# Substitutions in a nanobody designed against ZapA

The target was cell division protein ZapA from Bacteroidota.

Target sequence: MSELSIKVNIGGRSYPLTIKRSEEEKIRKAASKINENLKELKNNYAVIDTQDLLAMTVLQYATDSVSTNNTVEFDQLSDEIISLRDELIG

Starting nanobody, numbered sequentially along the chain: QVQLQESGGGLVQAGGSLRLSCAASEHLLDLNLLGWFRQAPGKEREFVAAIIVVLDRTYYADSVKGRFTISRDNAKRTQYLQMSSLKPEDTAVYYCAAVRLSSSGGILSLTRYWGQGTQVTVSS

Here is the predicted structure of the unmutated complex.
């Protein structure tokens, strides 16, 4: 048994989810972080539609994630090249 | 550090027009929200207008809809608030504002930037 049914609130709407039991904590933390960000934005920008605020936020996450992934992949490749070089020399 | 500097405030008669400018120290495309707030004596600071930069979508407080227009010029790193049909109730210090979002390791950080404010006084 590895499935779990939960409900999370995002932006005032409740979403029923079917998830892997092992991912429950991660998913609840993610929803909490999203809601904290929305609350922070709404404190001064309540007139702005929640969907537009979410779109803006998701685009920033996605843009930053692409940049981070490229850096991690470069560092991993660099490490593998150095390791291979050392094996050939030694 | 984003620095914001307002200009264009002053004294204007009711029914008149005024254009506020706000120069930014960084490219406007590096910011997520641009906006204007105002604070009248003895009152809390209130929202006036905003642009969601990536969507180029604008929002206005009900009290200014149809009279105020927010805009920007990316090349000049400047946002504007065109105010028309001004009323004595619009008298306030107007603040230029911006928001930057960034995420690192899945943690979102939100930074707010404010200008020093420019006085707008609408005489009856």
């Amino acid at each position: 048994m590895s499935e779990l049914s939960i409900k999370v609130n995002i932006g005032g709407r409740s979403y029923p989810l079917t998830i892997k039991r092992s991912e429950e904590e991660k998913i609840r933390k993610a929803a909490s972080k999203i809601n904290e960000n929305l609350k922070e934005l709404k404190n001064n920008y309540a007139v702005i539609d929640t969907q537009d605020l979410l779109a803006m936020t998701v685009l920033q996450y996605a843009t930053d994630s692409v940049s981070t992934n490229n850096t991690v992949e470069f560092d991993q490749l660099s490490d593998e090249i150095i390791s291979l070089r050392d094996e050939l020399i030694g | 550090q984003v620095q914001l500097q307002e200009s264009g405030g002053g004294l204007v008669q009711a029914g008149g027009s005024l254009r506020l400018s706000c120069a930014a120290s960084e490219h406007l495309l590096d910011l997520n929200l641009l906006g204007w707030f105002r604070q009248a004596p003895g009152k809390e600071r209130e929202f006036v207008a905003a642009i969601i930069v990536v969507l180029d979508r604008t929002y206005y407080a009900d009290s200014v809809k149809g009279r105020f227009t927010i805009s920007r010029d990316n090349a000049k790193r400047t946002q504007y608030l065109q105010m028309s049909s001004l009323k004595p109730e619009d008298t306030a210090v107007y603040y230029c504002a911006a928001v930057r979002l960034s995420s690192s390791g899945g943690i979102l950080s939100l930074t707010r930037y404010w200008g020093q404010g420019t006085q707008v006084t609408v005489s009856s």

Every structure described here, and every gain, loss or tie, was a computational prediction rather than a measurement.

## N32Y and I52L

The binder's Asn32, in CDR1, lay against target Met56 and hydrogen-bonded to Gln60, while its Ile52, in CDR2, touched target Ile48, Asp52 and Met56. With tyrosine and leucine in their places, the variant underperformed the starting design in silico.

Tyr32 reached target Leu41, Leu53 and Thr57 but gave up the Gln60 bond, and Leu52 lost Ile48. Binder Leu33 and Leu101 also came away from target Met56, suggesting that the new contacts came at the expense of the existing fit.

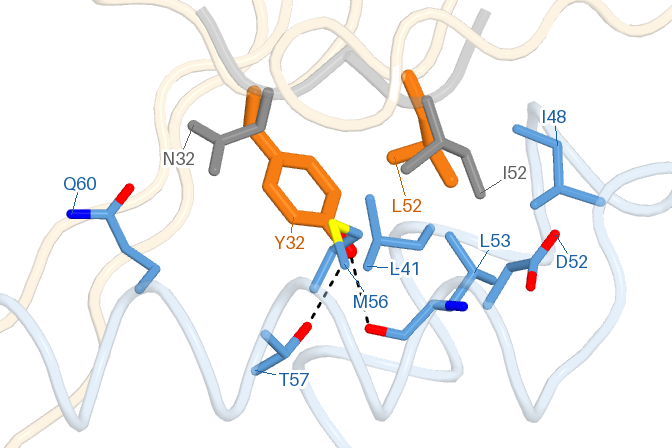
N32Y and I52L near target Ile48, Met56 and Gln60, with old side chains in gray, new ones in orange and target residues in blue. Only one of the repeated predictions is pictured each time, with dashes for its possible hydrogen bonds; some don't hold up in repeat predictions, and the text doesn't count them.

## Y59M

Tyr59 in CDR2 rested against target Ile48 and Asp52 and hydrogen-bonded to the latter. The methionine variant was predicted to bind more weakly than the parent, the best design up to that point. Met59 touched target Val47 and Ile48 but left Asp52, so the missing tyrosine hydroxyl was a likely cause.

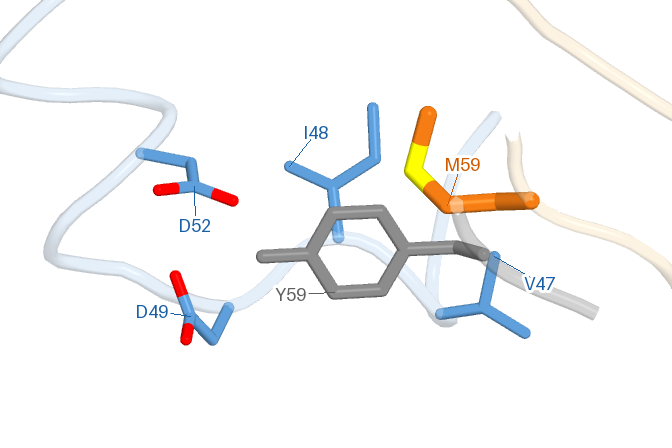
Y59M beside target Val47, Ile48 and Asp52.

## S103Y

Ser103 in CDR3 contacted target Tyr61 and Asp64, with both backbone and side-chain hydrogen bonds to Asp64. Tyrosine made no appreciable difference in silico, and the parent was retained. Tyr103 lost the side-chain bond but kept the packing and the backbone bond, which suggested that the serine hydroxyl was dispensable.

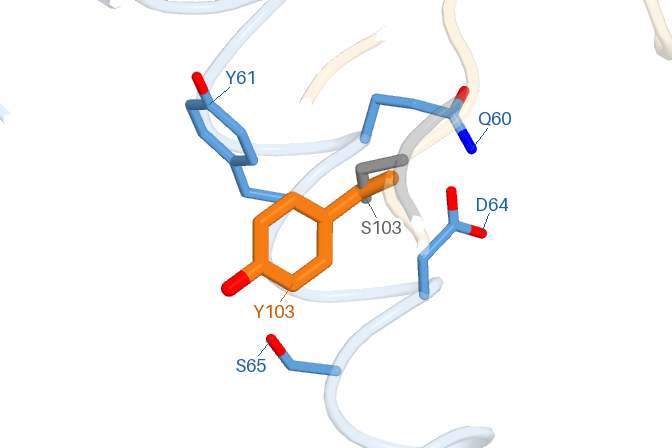
S103Y with target Tyr61, Asp64 and Ser65.

## N32F and L110N

Phenylalanine replaced binder Asn32, the partner of target Met56 and Gln60, and asparagine replaced CDR3's Leu110, which leaned on target Glu40 and Leu41. Predicted binding was far weaker. The variant could not be placed reliably on the target, leaving its contacts unknown. Losing a hydrogen-bonding amide at one site or hydrophobic packing at the other could have been responsible.

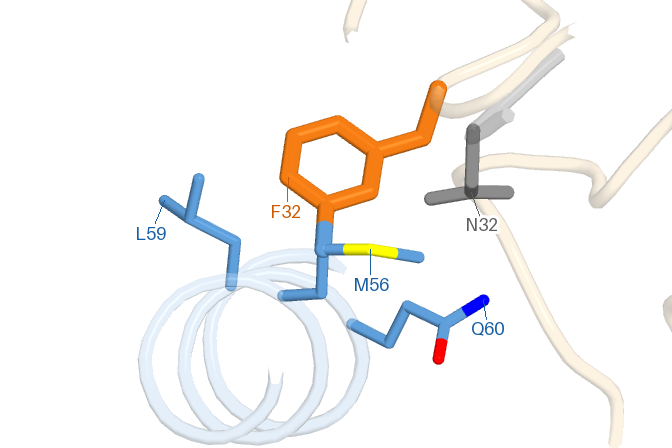
N32F near target Met56, Leu59 and Gln60.

## L33K and V99E

Leu33 in CDR1 and Val99 in CDR3 both sat against target Tyr45, with Leu33 also reaching target Met56. Changed to lysine and glutamate, they gave a variant that fell far below the parent in silico. No dependable bound structure emerged. Burying charges against these largely nonpolar side chains would probably be costly, because charged groups must shed water to fit there.

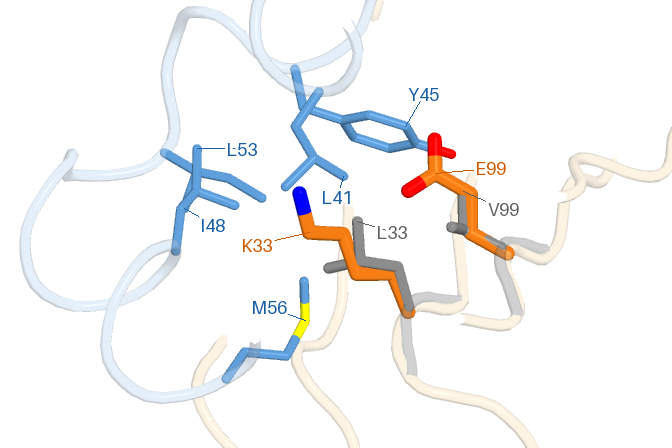
L33K and V99E, overlaid on the parent's pose, near target Leu41, Tyr45 and Met56.

## L55V and I107K

This variant shortened CDR2's Leu55, which touched target Asp52, to valine, and put lysine at CDR3's Ile107, which only grazed target Lys33. It underperformed the parent in silico.

Val55 had no consistent contact with the target, and Lys107 still only brushed Lys33. The valine's shorter reach or repulsion between the lysines may have outweighed small additions elsewhere, such as a hydrogen bond from binder Tyr59 to the backbone of target Asp49.

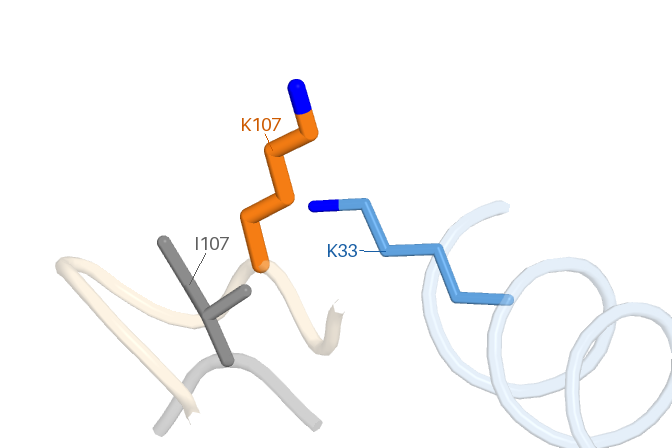
I107K beside target Lys33.

## L33A and R57Q

Alanine replaced binder Leu33, next to target Tyr45 and Met56, while glutamine replaced CDR2's Arg57, which formed a salt bridge with target Asp52. The pair was predicted to bind far more weakly, and its position on the target was uncertain. Alanine would be expected to leave a gap, and neutral glutamine cannot form a salt bridge, but their effects could not be separated.

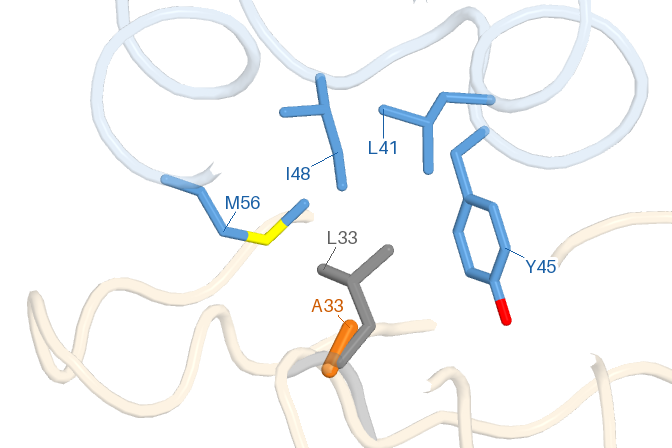
L33A, overlaid on the parent's pose, with target Tyr45, Ile48 and Met56.

## L108E

Leu108 in CDR3 lay against target Asn37 and Tyr61. The glutamate variant outperformed the starting design in silico and became the new parent.

Glu108 kept only the Tyr61 contact. Elsewhere, binder Leu101 gained target Thr57 and framework Trp114 gained target Asn44, while binder Ser103 lost its side-chain bond to Asp64. Glutamate may have suited this partly polar spot or let the loop settle differently, but it formed no salt bridge that would explain the gain.

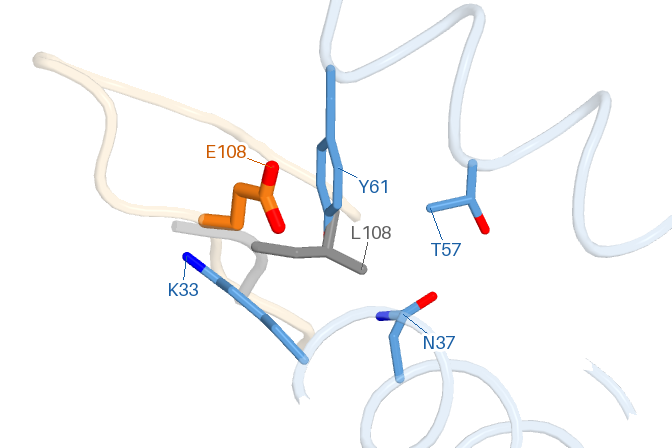
L108E among target Lys33, Asn37 and Tyr61.

## N32Q and S103W

Binder Asn32, beside target Met56 and Gln60, was lengthened to glutamine, and binder Ser103, beside target Tyr61 and Asp64, became tryptophan. In silico, the variant underperformed its parent by a wide margin.

Both new residues kept their predecessors' partners. However, binder Leu101 lost target Met56 and Gln60, and binder Glu108 lost Tyr61. Extra bulk at either position may have displaced the neighboring parts of CDR3.

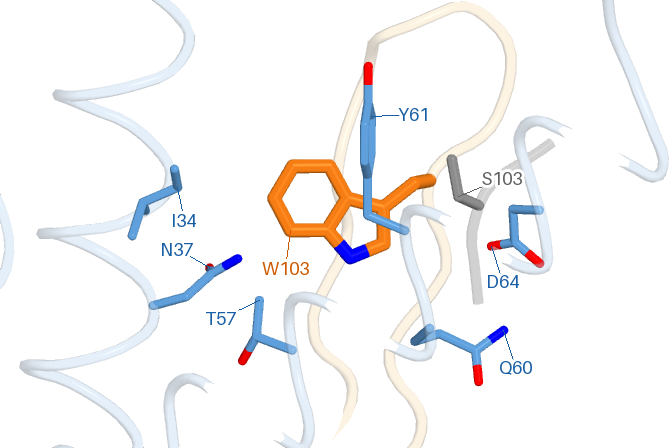
S103W near target Gln60, Tyr61 and Asp64.

## Y59R and S109V

Arginine took the place of binder Tyr59, which met target Ile48 and Asp52, and valine that of CDR3's Ser109, at the fringe of target Tyr61. Predicted binding weakened sharply, with no trustworthy arrangement of the complex to inspect. The earlier methionine result made the loss of Tyr59 a plausible cause, although S109V was never tested alone.

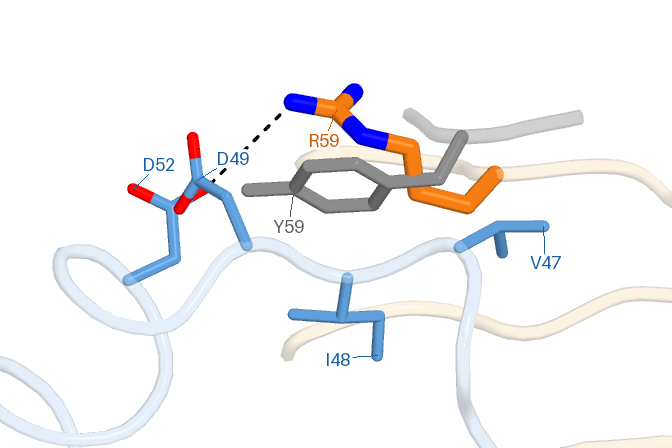
Y59R with target Ile48, Asp49 and Asp52.

## L101P

Leu101 in CDR3 nestled among target Met56, Thr57, Gln60 and Tyr61. With proline there, the nanobody was predicted to bind far more weakly. Pro101 retained only Gln60, and binder Trp114 lost target Asn44. Proline probably lacked the reach to cover this stretch of helix, and its restricted backbone may also have reshaped the loop.

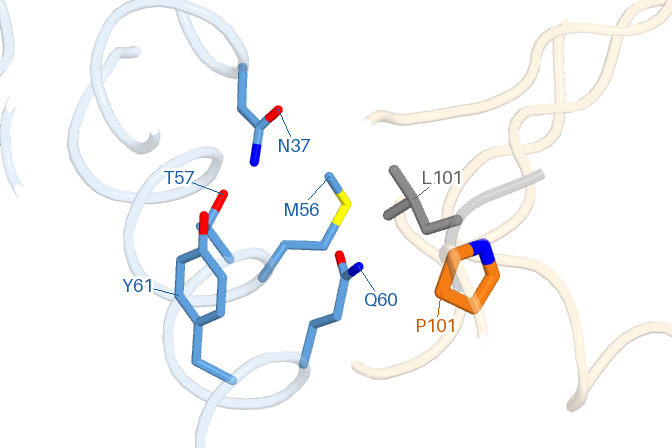
L101P facing target Met56, Thr57, Gln60 and Tyr61.

## S103R and R112F

Binder Ser103, next to target Tyr61 and Asp64, became arginine, while CDR3's Arg112, salt-bridged to target Glu40, became phenylalanine. The variant outperformed the parent in silico, and both substitutions were carried forward with L108E.

Arg103 preserved the serine's contacts and added a hydrogen bond to target Ser65. Phe112 exchanged the salt bridge for packing against target Glu40, Leu41 and Tyr45. The broader nonpolar contact, the added hydrogen bond or both could have helped.

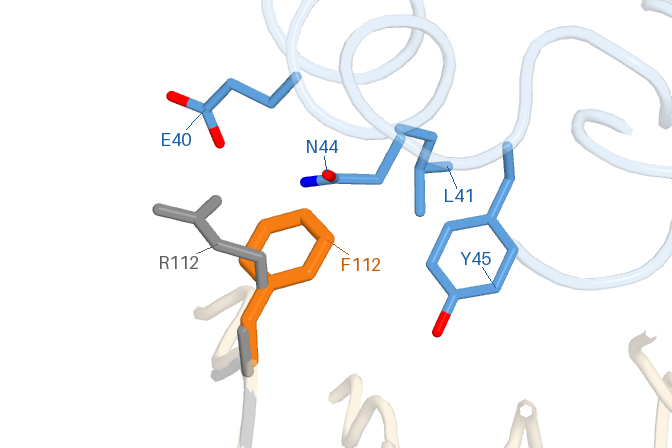
R112F beside target Glu40, Leu41 and Tyr45.

## L55F and S102R

Phenylalanine replaced binder Leu55, which touched target Asp52, and arginine replaced CDR3's Ser102, which skimmed target Tyr61 and Asp64. This variant was predicted to bind more tightly and took over as the parent.

Phe55 settled against target Ala55 and Met56, while Arg102 made only glancing contacts. A nonpolar patch is a more natural partner for a hydrophobic side chain than an aspartate is. Still, the arginine's charge near target Asp64 might also have contributed, and neither substitution was isolated.

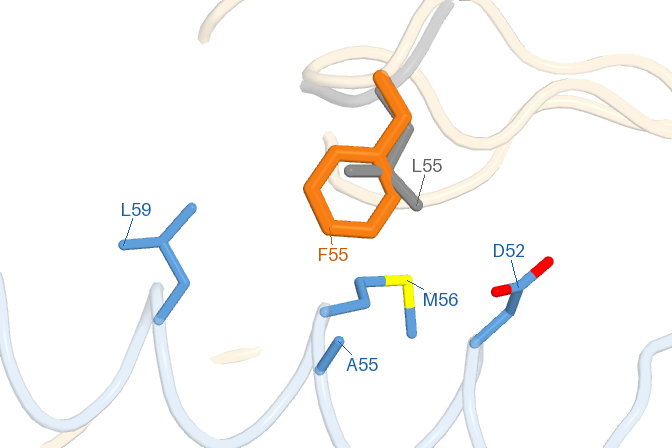
L55F near target Asp52, Ala55 and Met56.

## R103S and F112E

Binder Arg103, now engaging only target Tyr61 and Asp64, was returned to serine, and binder Phe112, against target Glu40, Leu41 and Tyr45, became glutamate. The variant roughly matched the parent in silico and was not adopted.

Ser103 kept the Tyr61 packing and the backbone bond to Asp64. Glu112 replaced the ring's contacts with a hydrogen bond to target Asn44. Position 112 therefore seemed able to work in more than one way, unless the substitutions had offsetting effects.

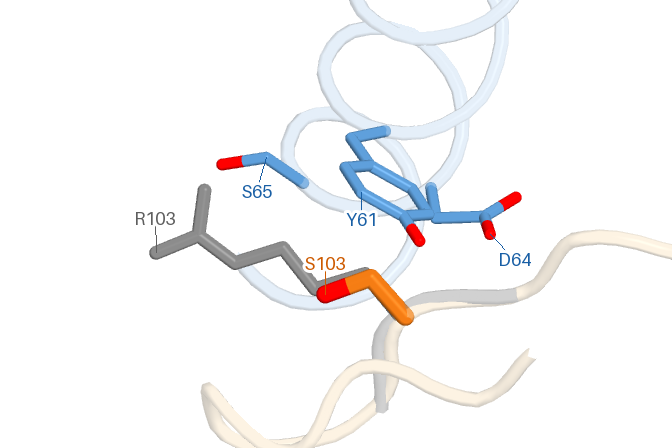
R103S with target Tyr61, Asp64 and Ser65.

## V99S

Binder Val99 rested on target Tyr45. Changing it to serine weakened predicted binding. Ser99 scarcely reached the ring, and binder Trp114 lost target Asn44. The smaller, polar side chain probably covered Tyr45 less well than valine's methyl groups had.

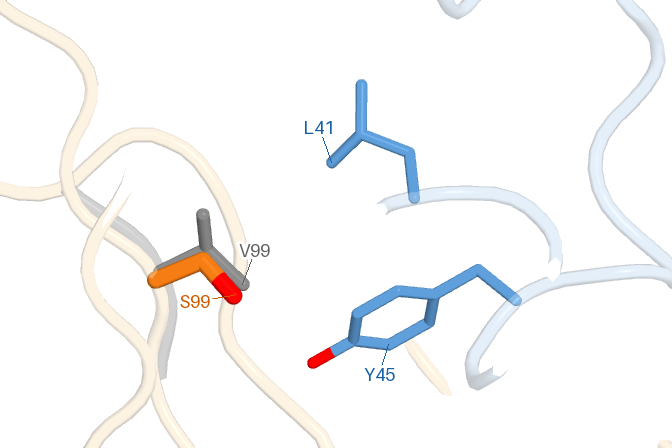
V99S beside target Leu41 and Tyr45.

## L101H

Histidine was placed at binder Leu101, which spanned target Met56, Thr57, Gln60 and Tyr61. The variant underperformed the parent in silico.

His101 kept Thr57 and Tyr61 and hydrogen-bonded to target Asn37, but lost Met56 and Gln60. New hydrogen bonds also linked binder Arg102 to target Gln60, and binder Glu108 to target Asn37 and Tyr61. They apparently did not repay the lost leucine packing, perhaps because such bonds largely replace ones already made with water.

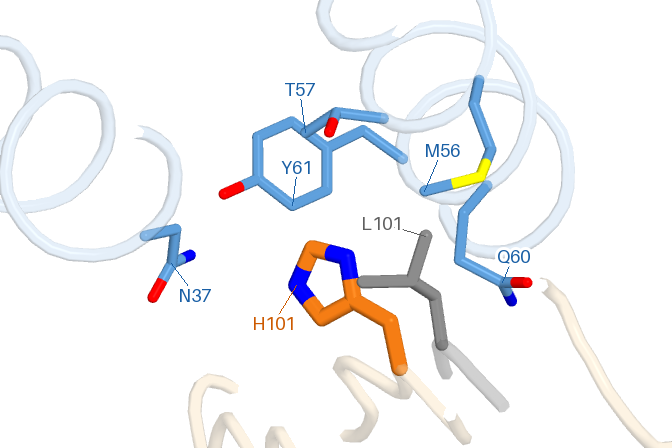
L101H among target Asn37, Met56, Gln60 and Tyr61.

## N32Y and V99W

Tyrosine replaced binder Asn32, at target Met56 and Gln60, and tryptophan replaced binder Val99, at target Tyr45. The result was predicted to bind far more weakly, and no convincing binding mode was found. Crowding by either large ring was a reasonable explanation, though there were no contacts to confirm it.

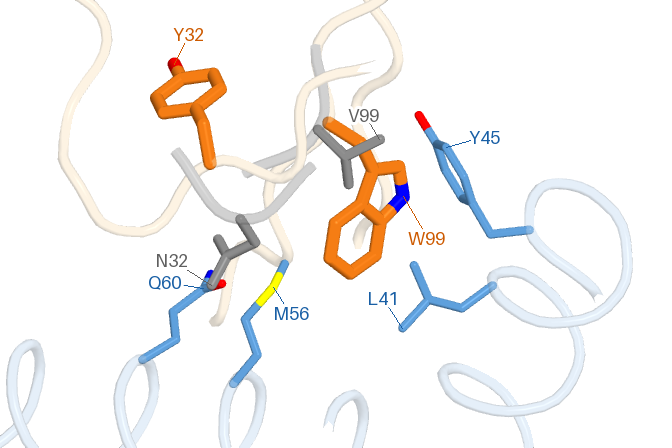
V99W and N32Y near target Tyr45, Met56 and Gln60.

## The final design: L55F, S102R, S103R, L108E and R112F

The best design overall was the one completed by L55F and S102R. It far outperformed the starting nanobody in silico, and its interface was predicted with confidence.

Final sequence: QVQLQESGGGLVQAGGSLRLSCAASEHLLDLNLLGWFRQAPGKEREFVAAIIVVFDRTYYADSVKGRFTISRDNAKRTQYLQMSSLKPEDTAVYYCAAVRLRRSGGIESLTFYWGQGTQVTVSS

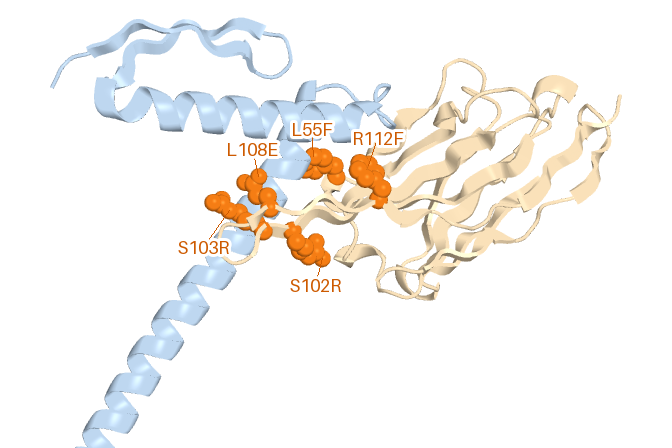
The whole final complex, with the target in pale blue, the binder in pale orange and side chains that differ from the start as orange spheres.

## What this target wants from a binder

The predictions favored closely fitted hydrophobic side chains around target Tyr45 and Met56. Binder Val99 and Leu101 had the clearest support, since single substitutions at either weakened predicted binding. Binder Leu33, Ala50 and Ile52, with framework Phe37 and Phe47, completed this surface, and Phe55 extended it in the final design.

Around that core, the favored designs kept specific polar partners: binder Tyr59 and Arg57 for target Asp52, and the compact Asn32 for target Gln60. Every variant with a larger residue at position 32 underperformed in silico, although each carried a second substitution.

Farther along CDR3, the predictions preferred glutamate to leucine at 108, and the best design kept Leu110 against target Glu40 and Leu41. Position 103 accepted serine, tyrosine or arginine, each touching target Tyr61 and keeping the backbone bond to Asp64. At 112, phenylalanine and glutamate both appeared in designs with similarly strong predicted binding.

The predictions argued against putting polar, charged or much smaller residues in the hydrophobic core, proline at 101, or large rings at 32 and 99. Extra hydrogen bonds did not rescue variants that gave up established packing on target Met56.